The target was a DUF1722 domain-containing protein from Eubacteriales.

Target sequence: YENYVETLFQLLNKNRNTKKNIQTILDIYNKYEKYLSLKEKEVFVDNIVKYSKDKIPLSTVLNNVKIYAARFEDEKILSQTIFNPYP

Starting minibinder sequence: DSVGLFYFIVYPEGEPGPILALALEIDDDLYRFLLIMPDGRILNFNAIKRKGESIEEFAKRAIKKELKKNGIDVDIRVRKQN

Computed backbone of the complex, before any changes:
Amino acid sequence: YENYVETLFQLLNKNRNTKKNIQTILDIYNKYEKYLSLKEKEVFVDNIVKYSKDKIPLSTVLNNVKIYAARFEDEKILSQTIFNPYP
Amino acid sequence: DSVGLFYFIVYPEGEPGPILALALEIDDDLYRFLLIMPDGRILNFNAIKRKGESIEEFAKRAIKKELKKNGIDVDIRVRKQN
């Protein structure tokens, strides 16, 4: 599952077609959207629209998405620790 | 300019709003939609634009249909942001 997200990021780094990049970004976003606040979702929409108009670079959008992916992994780790405490 | 990405603010009659809508052209007349509902839920669907239909007419028709599938059977207004 985590390797799936890394694979998508690698594809974005190799693919310079803006439309294809937007499709990939939406696929990644859909995997992590449930961990986002409504405000964070609004920022995502604004960023992808700006990227589509060449107003911000792809790296800005990817940095936002990486924060979402890190949040997902951290929550899984914290959940495991909570259920399996060790003295 | 012509990436084929459209952004709409959607106002459902008598229901919580607004809904944020993205529509991306992924093939001839085939569009991928992503809706952000006022409660934060995400809806994803595809729809085909009809010949002679404006992008706003298309978004209104496609979004209304998807909302109906999700129990929201109301008229809507769409405002294109880009």

All structures and binding changes described here were predicted by computer, and none was measured.

The first step, G40->A in the binder's fourth strand, was expected to enhance affinity. G40 had made a backbone hydrogen bond to the target's K41. Alanine kept that bond and added packing against the target's L38, so its methyl group probably supplied a small nonpolar contact that glycine could not. The swap was carried forward into the running best.

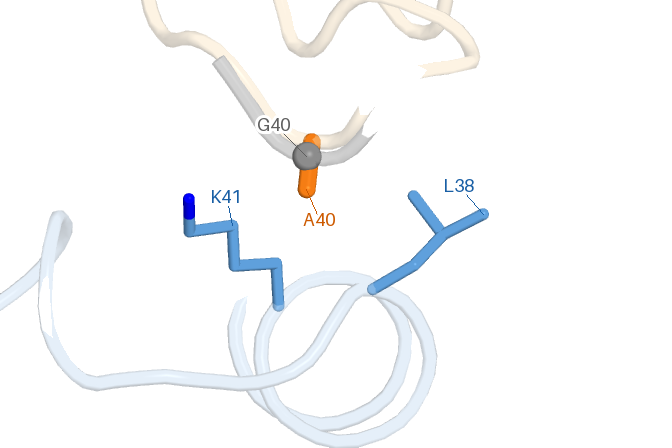
The G40->A site near target L38 and K41, with the old side chain in gray, the new one in orange and target residues in blue. The close-ups each come from a single predicted structure, whose polar contacts are dashed; the text counts only contacts that most of the models share.

Next came L5->T in the first strand, which was predicted to reduce affinity sharply. Leucine had packed against V49 and S52 on a target helix, whereas the threonine variant could not be placed on the target with confidence. Threonine is shorter and more polar, and may have been unable to cover the same surface. L5 was retained.

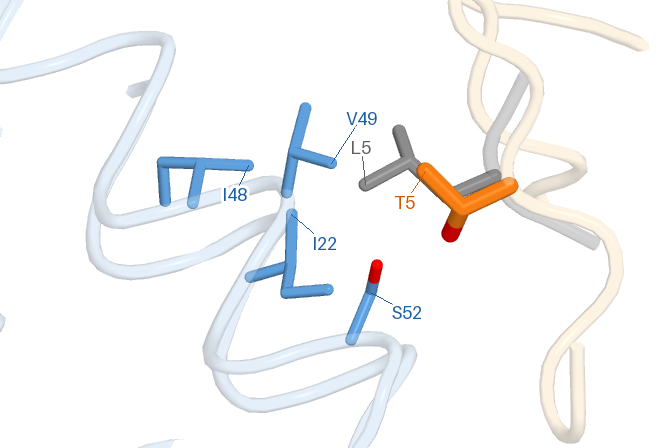
The L5->T site with target I22, I48, V49 and S52.

For L22->I, in the second strand, the expectation was a large loss of affinity. The binder's L22 had rested against the target's V45, and after the swap no reliable binding pose emerged. Leucine and isoleucine are equal in size and similarly hydrophobic, so the contacts offered no clear explanation. The running best was unchanged.

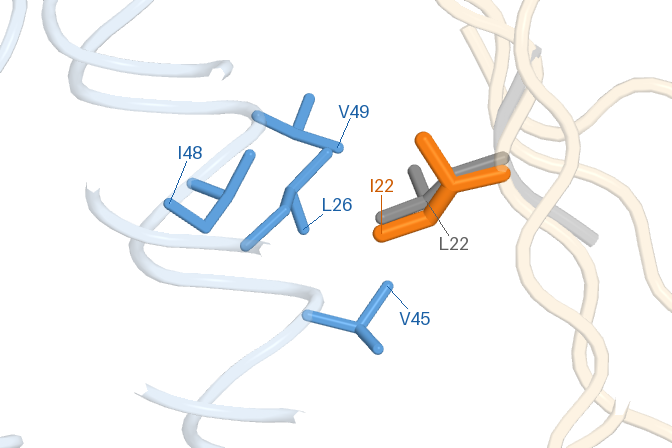
The L22->I site with target L26, V45, I48 and V49.

The loop swap P38->F was expected to reduce affinity substantially. Proline had only grazed the target's L38, yet the phenylalanine variant had no dependable pose. So faint a contact hardly accounted for the result. Proline restricts the backbone, and its ring may have held the loop in a useful shape, or the aromatic replacement may have been too bulky. P38 stayed.

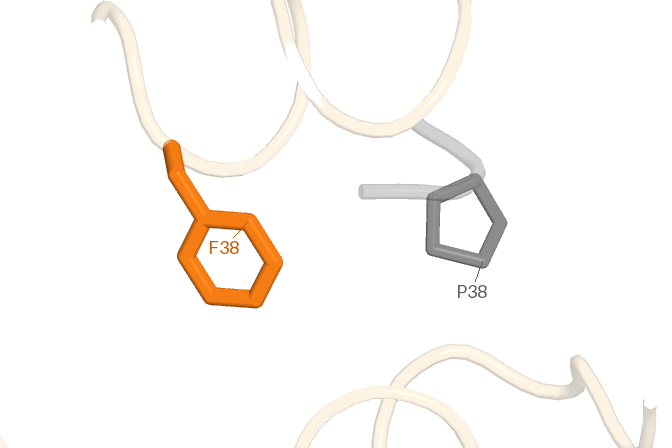
The P38->F variant laid onto the earlier design's pose, with no target residue near enough to draw.

With I42->Q, in the fourth strand, predicted affinity was enhanced. Isoleucine had packed against the target's E33 and K41. Glutamine gave up the K41 contact, kept the one with E33, packed against Y29 and formed hydrogen bonds to both Y29 and N30. Its amide can donate and accept hydrogen bonds, which probably suited this polar patch better than a hydrocarbon side chain did. The design with A40 and Q42 became the running best.

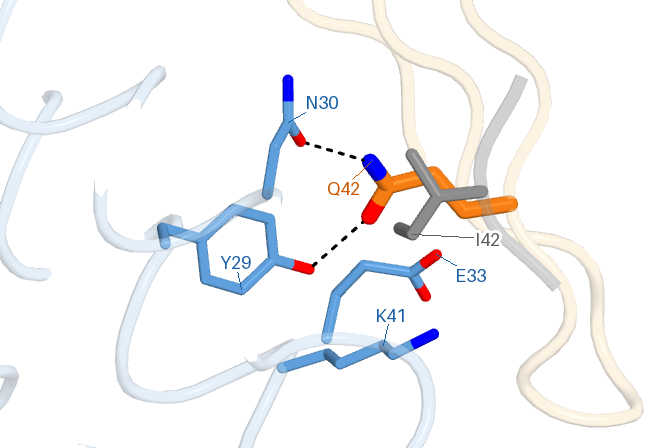
The I42->Q site with target Y29, N30, E33 and K41.

In the third strand, L34->M was expected to leave affinity about the same. Methionine packed against the target's Y29 just as leucine had, suggesting that one flexible nonpolar side chain could stand in for another beside this ring. With no advantage, the swap was not adopted.

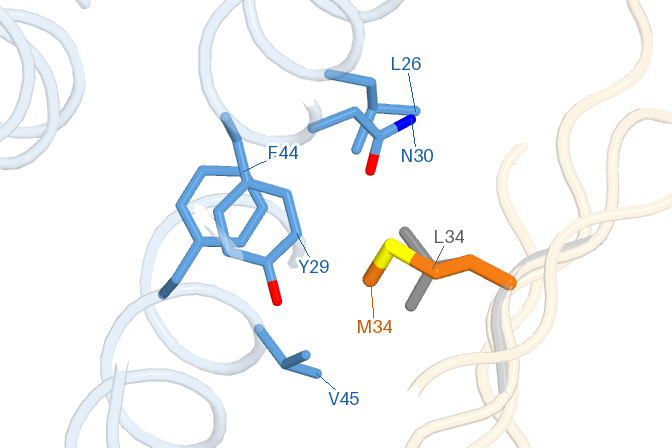
The L34->M site with target L26, Y29, N30, F44 and V45.

The step V3->I, in the loop at the binder's amino terminus, made little difference to predicted affinity. Both residues packed against the target's T18 and S52, and the isoleucine variant added a backbone hydrogen bond to K19. Elsewhere, binder L5 lost contact with target V49, and binder L24 with target I22. The gain and losses may have offset each other, and V3 was kept.

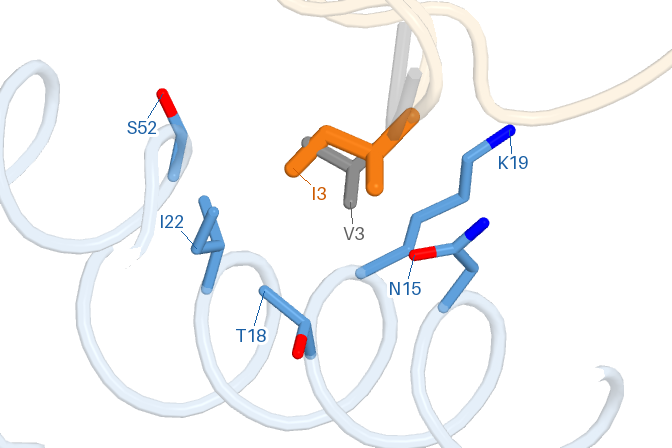
The V3->I site with target N15, T18, K19, I22 and S52.

Back in the first strand, L5->Q was expected to reduce affinity greatly. Glutamine still packed against the target's S52 and even hydrogen-bonded to it, but the contact with V49 disappeared, as did the packing of binder L22 on target V45. Taken with the threonine result, this suggested that position 5 needed a hydrophobic side chain, and that a new hydrogen bond could not repay the lost nonpolar packing. The swap was discarded.

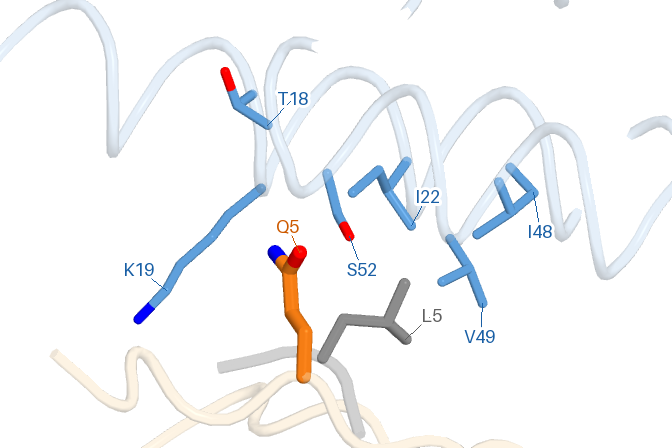
The L5->Q site with target T18, K19, I22, I48, V49 and S52.

No appreciable change in affinity was predicted for S2->D. Neither serine nor aspartate at this loop position touched the target consistently, so the added negative charge apparently had no partner. The running best kept S2.

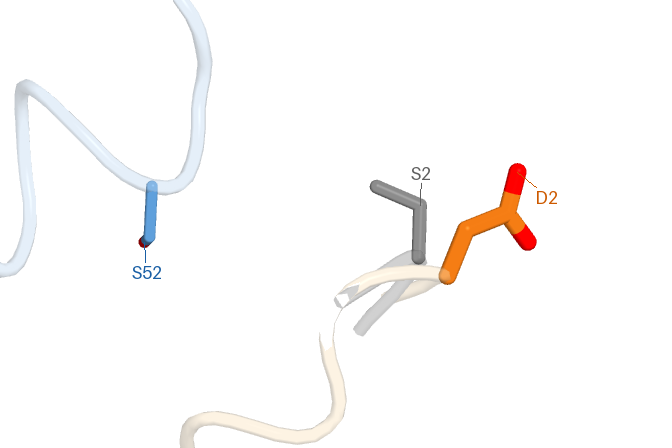
The S2->D site with target S52.

The second-strand swap E25->D was likewise expected to preserve affinity. Glutamate had made both a backbone hydrogen bond and a salt bridge with the target's K19, and aspartate maintained the two. The long, flexible lysine could presumably accommodate an acid one carbon shorter. E25 remained in place.

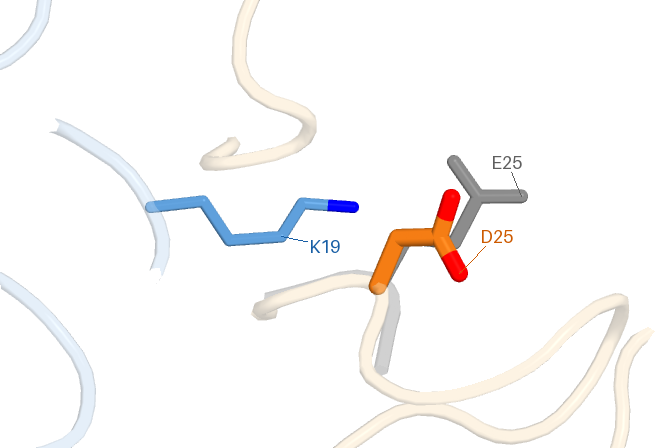
The E25->D site with target K19.

Near the carboxyl terminus, Q81->E left the computed affinity essentially unaltered. This loop residue had no persistent contact with the target as either an amide or an acid, which probably explained the indifference. The swap was not carried forward.

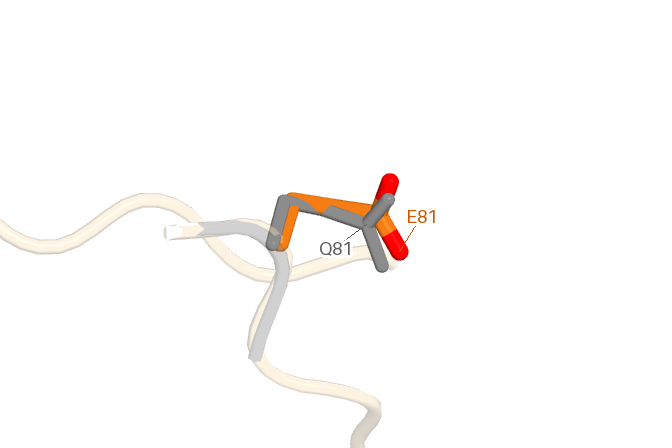
The Q81->E site, with no target residue within drawing range.

The step L22->V was expected to have little effect on affinity. Valine preserved the packing against the target's V45, although binder L34 lost its contact with target Y29. Valine and isoleucine both branch at the beta carbon, so branching alone could not explain the earlier isoleucine result. The position seemed sensitive to exact shape in a way the contacts did not reveal. L22 was retained.

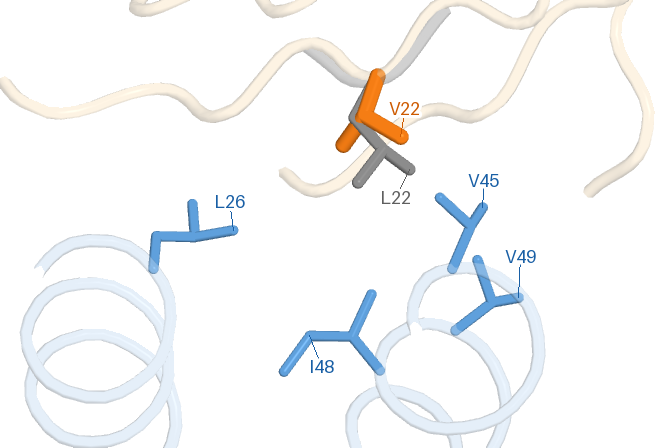
The L22->V site with target L26, V45, I48 and V49.

Predicted affinity also held steady with M37->E, in the third strand. Methionine and glutamate each only brushed the target's L38. The position probably lay too far toward the edge of the interface for a switch from nonpolar to charged to matter, and the running best kept M37.

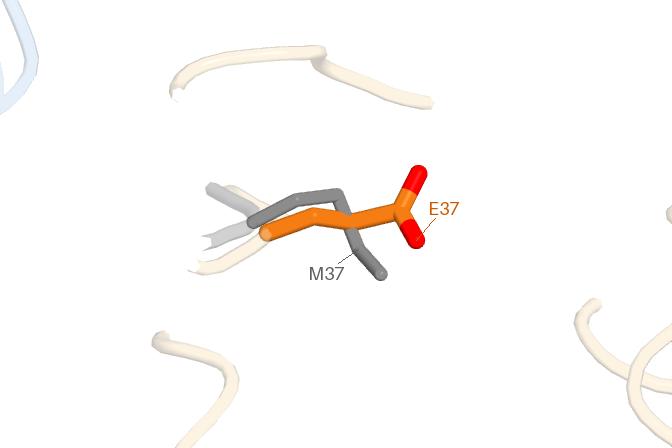
The M37->E site, with no target residue close enough to show.

For I26->L, in the second strand, affinity was expected to stay much as it was. Both isomers packed against the target's Q23, so this contact appeared to tolerate either branching pattern. The swap was set aside.

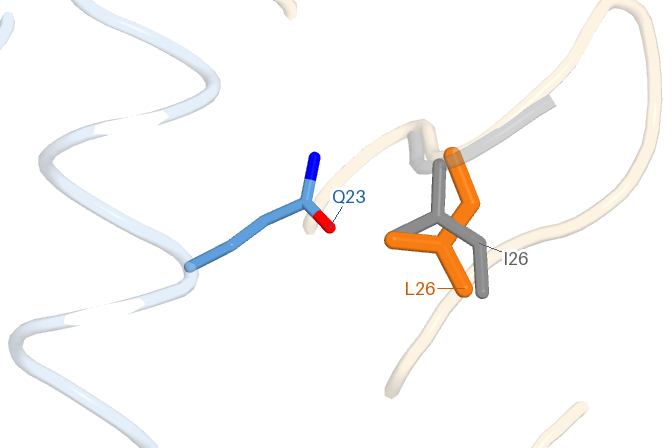
The I26->L site with target Q23.

The charge reversal E25->K produced no clear shift in predicted affinity. Lysine lost the salt bridge with the target's K19 but kept the backbone hydrogen bond. Since glutamate, aspartate and lysine fared alike, the salt bridge probably contributed little, and whatever the position offered seemed to come from its main chain. E25 again stayed.

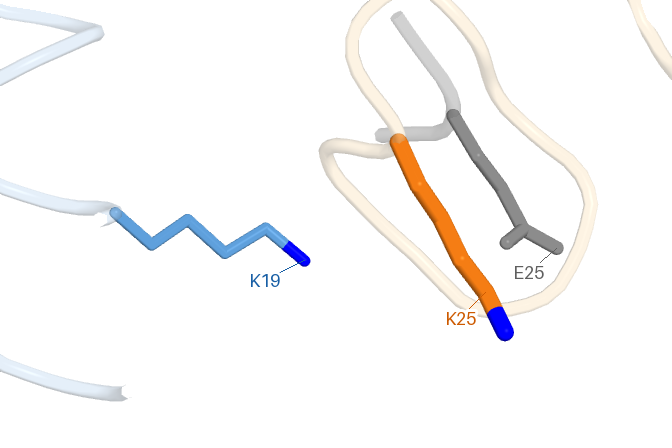
The E25->K site with target K19.

A steep reduction in affinity was expected from R32->I, in the third strand. Arginine had packed against the target's L26 and formed a salt bridge with D27. Isoleucine made no lasting contact, and the binder shifted on the target. Binder L5 gained packing on target I22 and a backbone hydrogen bond to S52, but binder V3, L22 and L24 lost their contacts with target T18, V45 and I22, respectively. Arginine's reach and positive charge together appeared to anchor the pose, though this swap could not separate the two. R32 was kept.

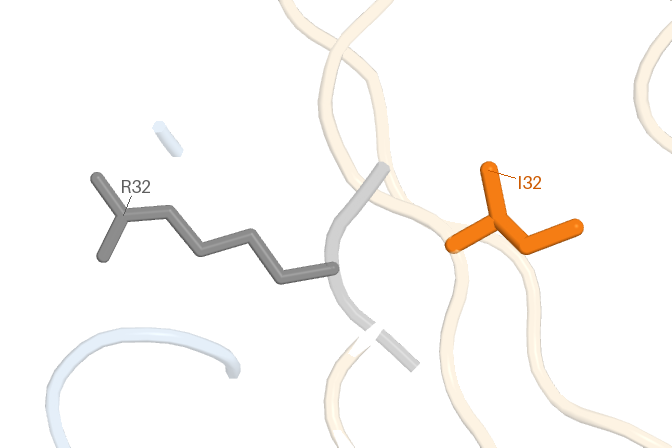
The R32->I site with the old binder laid onto the new pose and no target residue near enough to draw.

The swap L34->V was expected neither to enhance nor to reduce affinity appreciably. The shorter valine lost leucine's packing against the target's Y29 and found no steady replacement. That contact therefore seemed dispensable, perhaps because binder Q42 also engaged the tyrosine. The running best did not change.

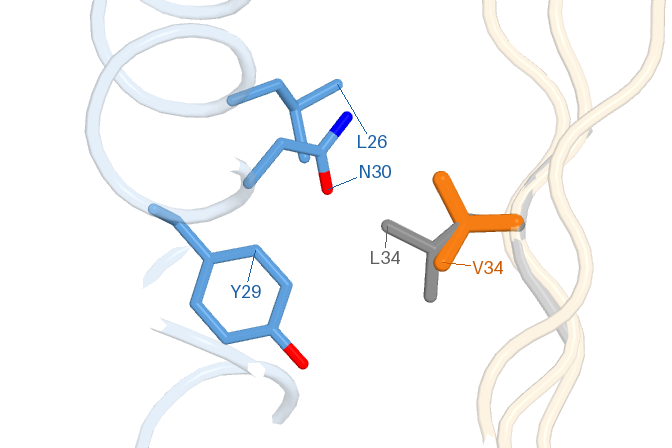
The L34->V site with target L26, Y29 and N30.

At the same position, L34->I left predicted affinity roughly level. Isoleucine packed against the target's L26 instead of Y29, while binder R32 lost its own packing on L26. One contact largely seemed to substitute for another, consistent with a site that accepted several nonpolar shapes. L34 was retained.

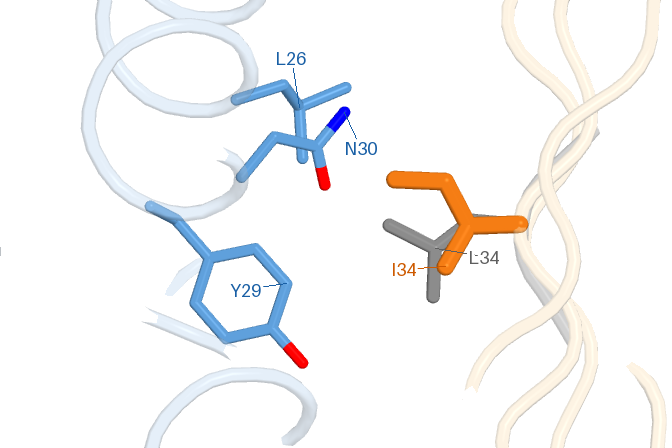
The L34->I site with target L26, Y29 and N30.

In the fourth strand, N44->L was expected to reduce affinity markedly. Asparagine had hydrogen-bonded to the target's N30 in the starting design but made only a marginal contact with it in the running best. The leucine variant yielded no trustworthy pose. A hydrophobic group may have suited this polar neighborhood poorly, although the slight original contact did not explain so large an effect. The swap was rejected.

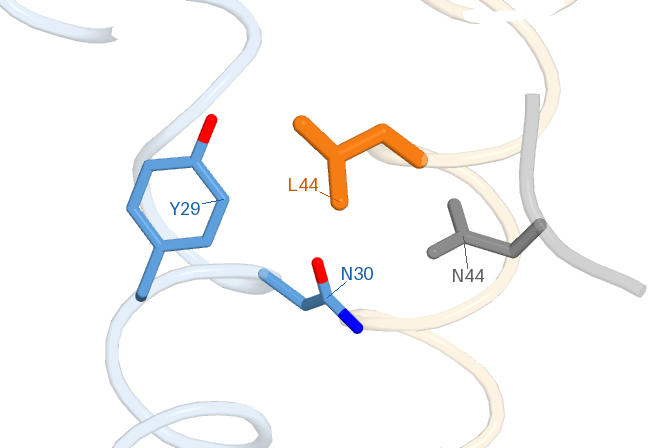
The N44->L variant laid onto the earlier design's pose, with target Y29 and N30.

The best design overall carried G40->A + I42->Q. Its interface was modelled with confidence, and its expected affinity was greatly enhanced over that of the starting design.

Final sequence: DSVGLFYFIVYPEGEPGPILALALEIDDDLYRFLLIMPDARQLNFNAIKRKGESIEEFAKRAIKKELKKNGIDVDIRVRKQN

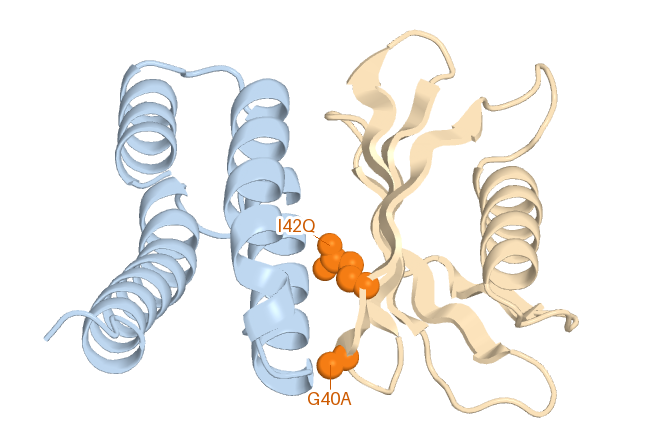
The whole final complex, with the target in pale blue, the binder in pale orange and the side chains that differ from the start as orange spheres.

For this target, the predictions favored a binder whose strands laid hydrophobic side chains along the target's helices, with a few well-placed polar partners. Binder L5 against target V49 and S52 needed nonpolar bulk, and binder L22 against target V45 accepted leucine or valine. Binder R32 supplied a long, positive side chain for target L26 and D27. The gains came from a small alanine at position 40, beside target L38 and K41, and a glutamine at position 42, hydrogen-bonded to target Y29 and N30. Binder Y7, L20, L24 and I36 also packed at the interface but were never varied.

Binder positions 3, 26 and 34 tolerated the nonpolar alternatives tried, while positions 2, 25, 37 and 81 tolerated changes in charge. The predictions argued against polar residues at position 5, isoleucine at 22 or 32, phenylalanine at 38 and leucine at 44, the latter two even though the original residues scarcely touched the target.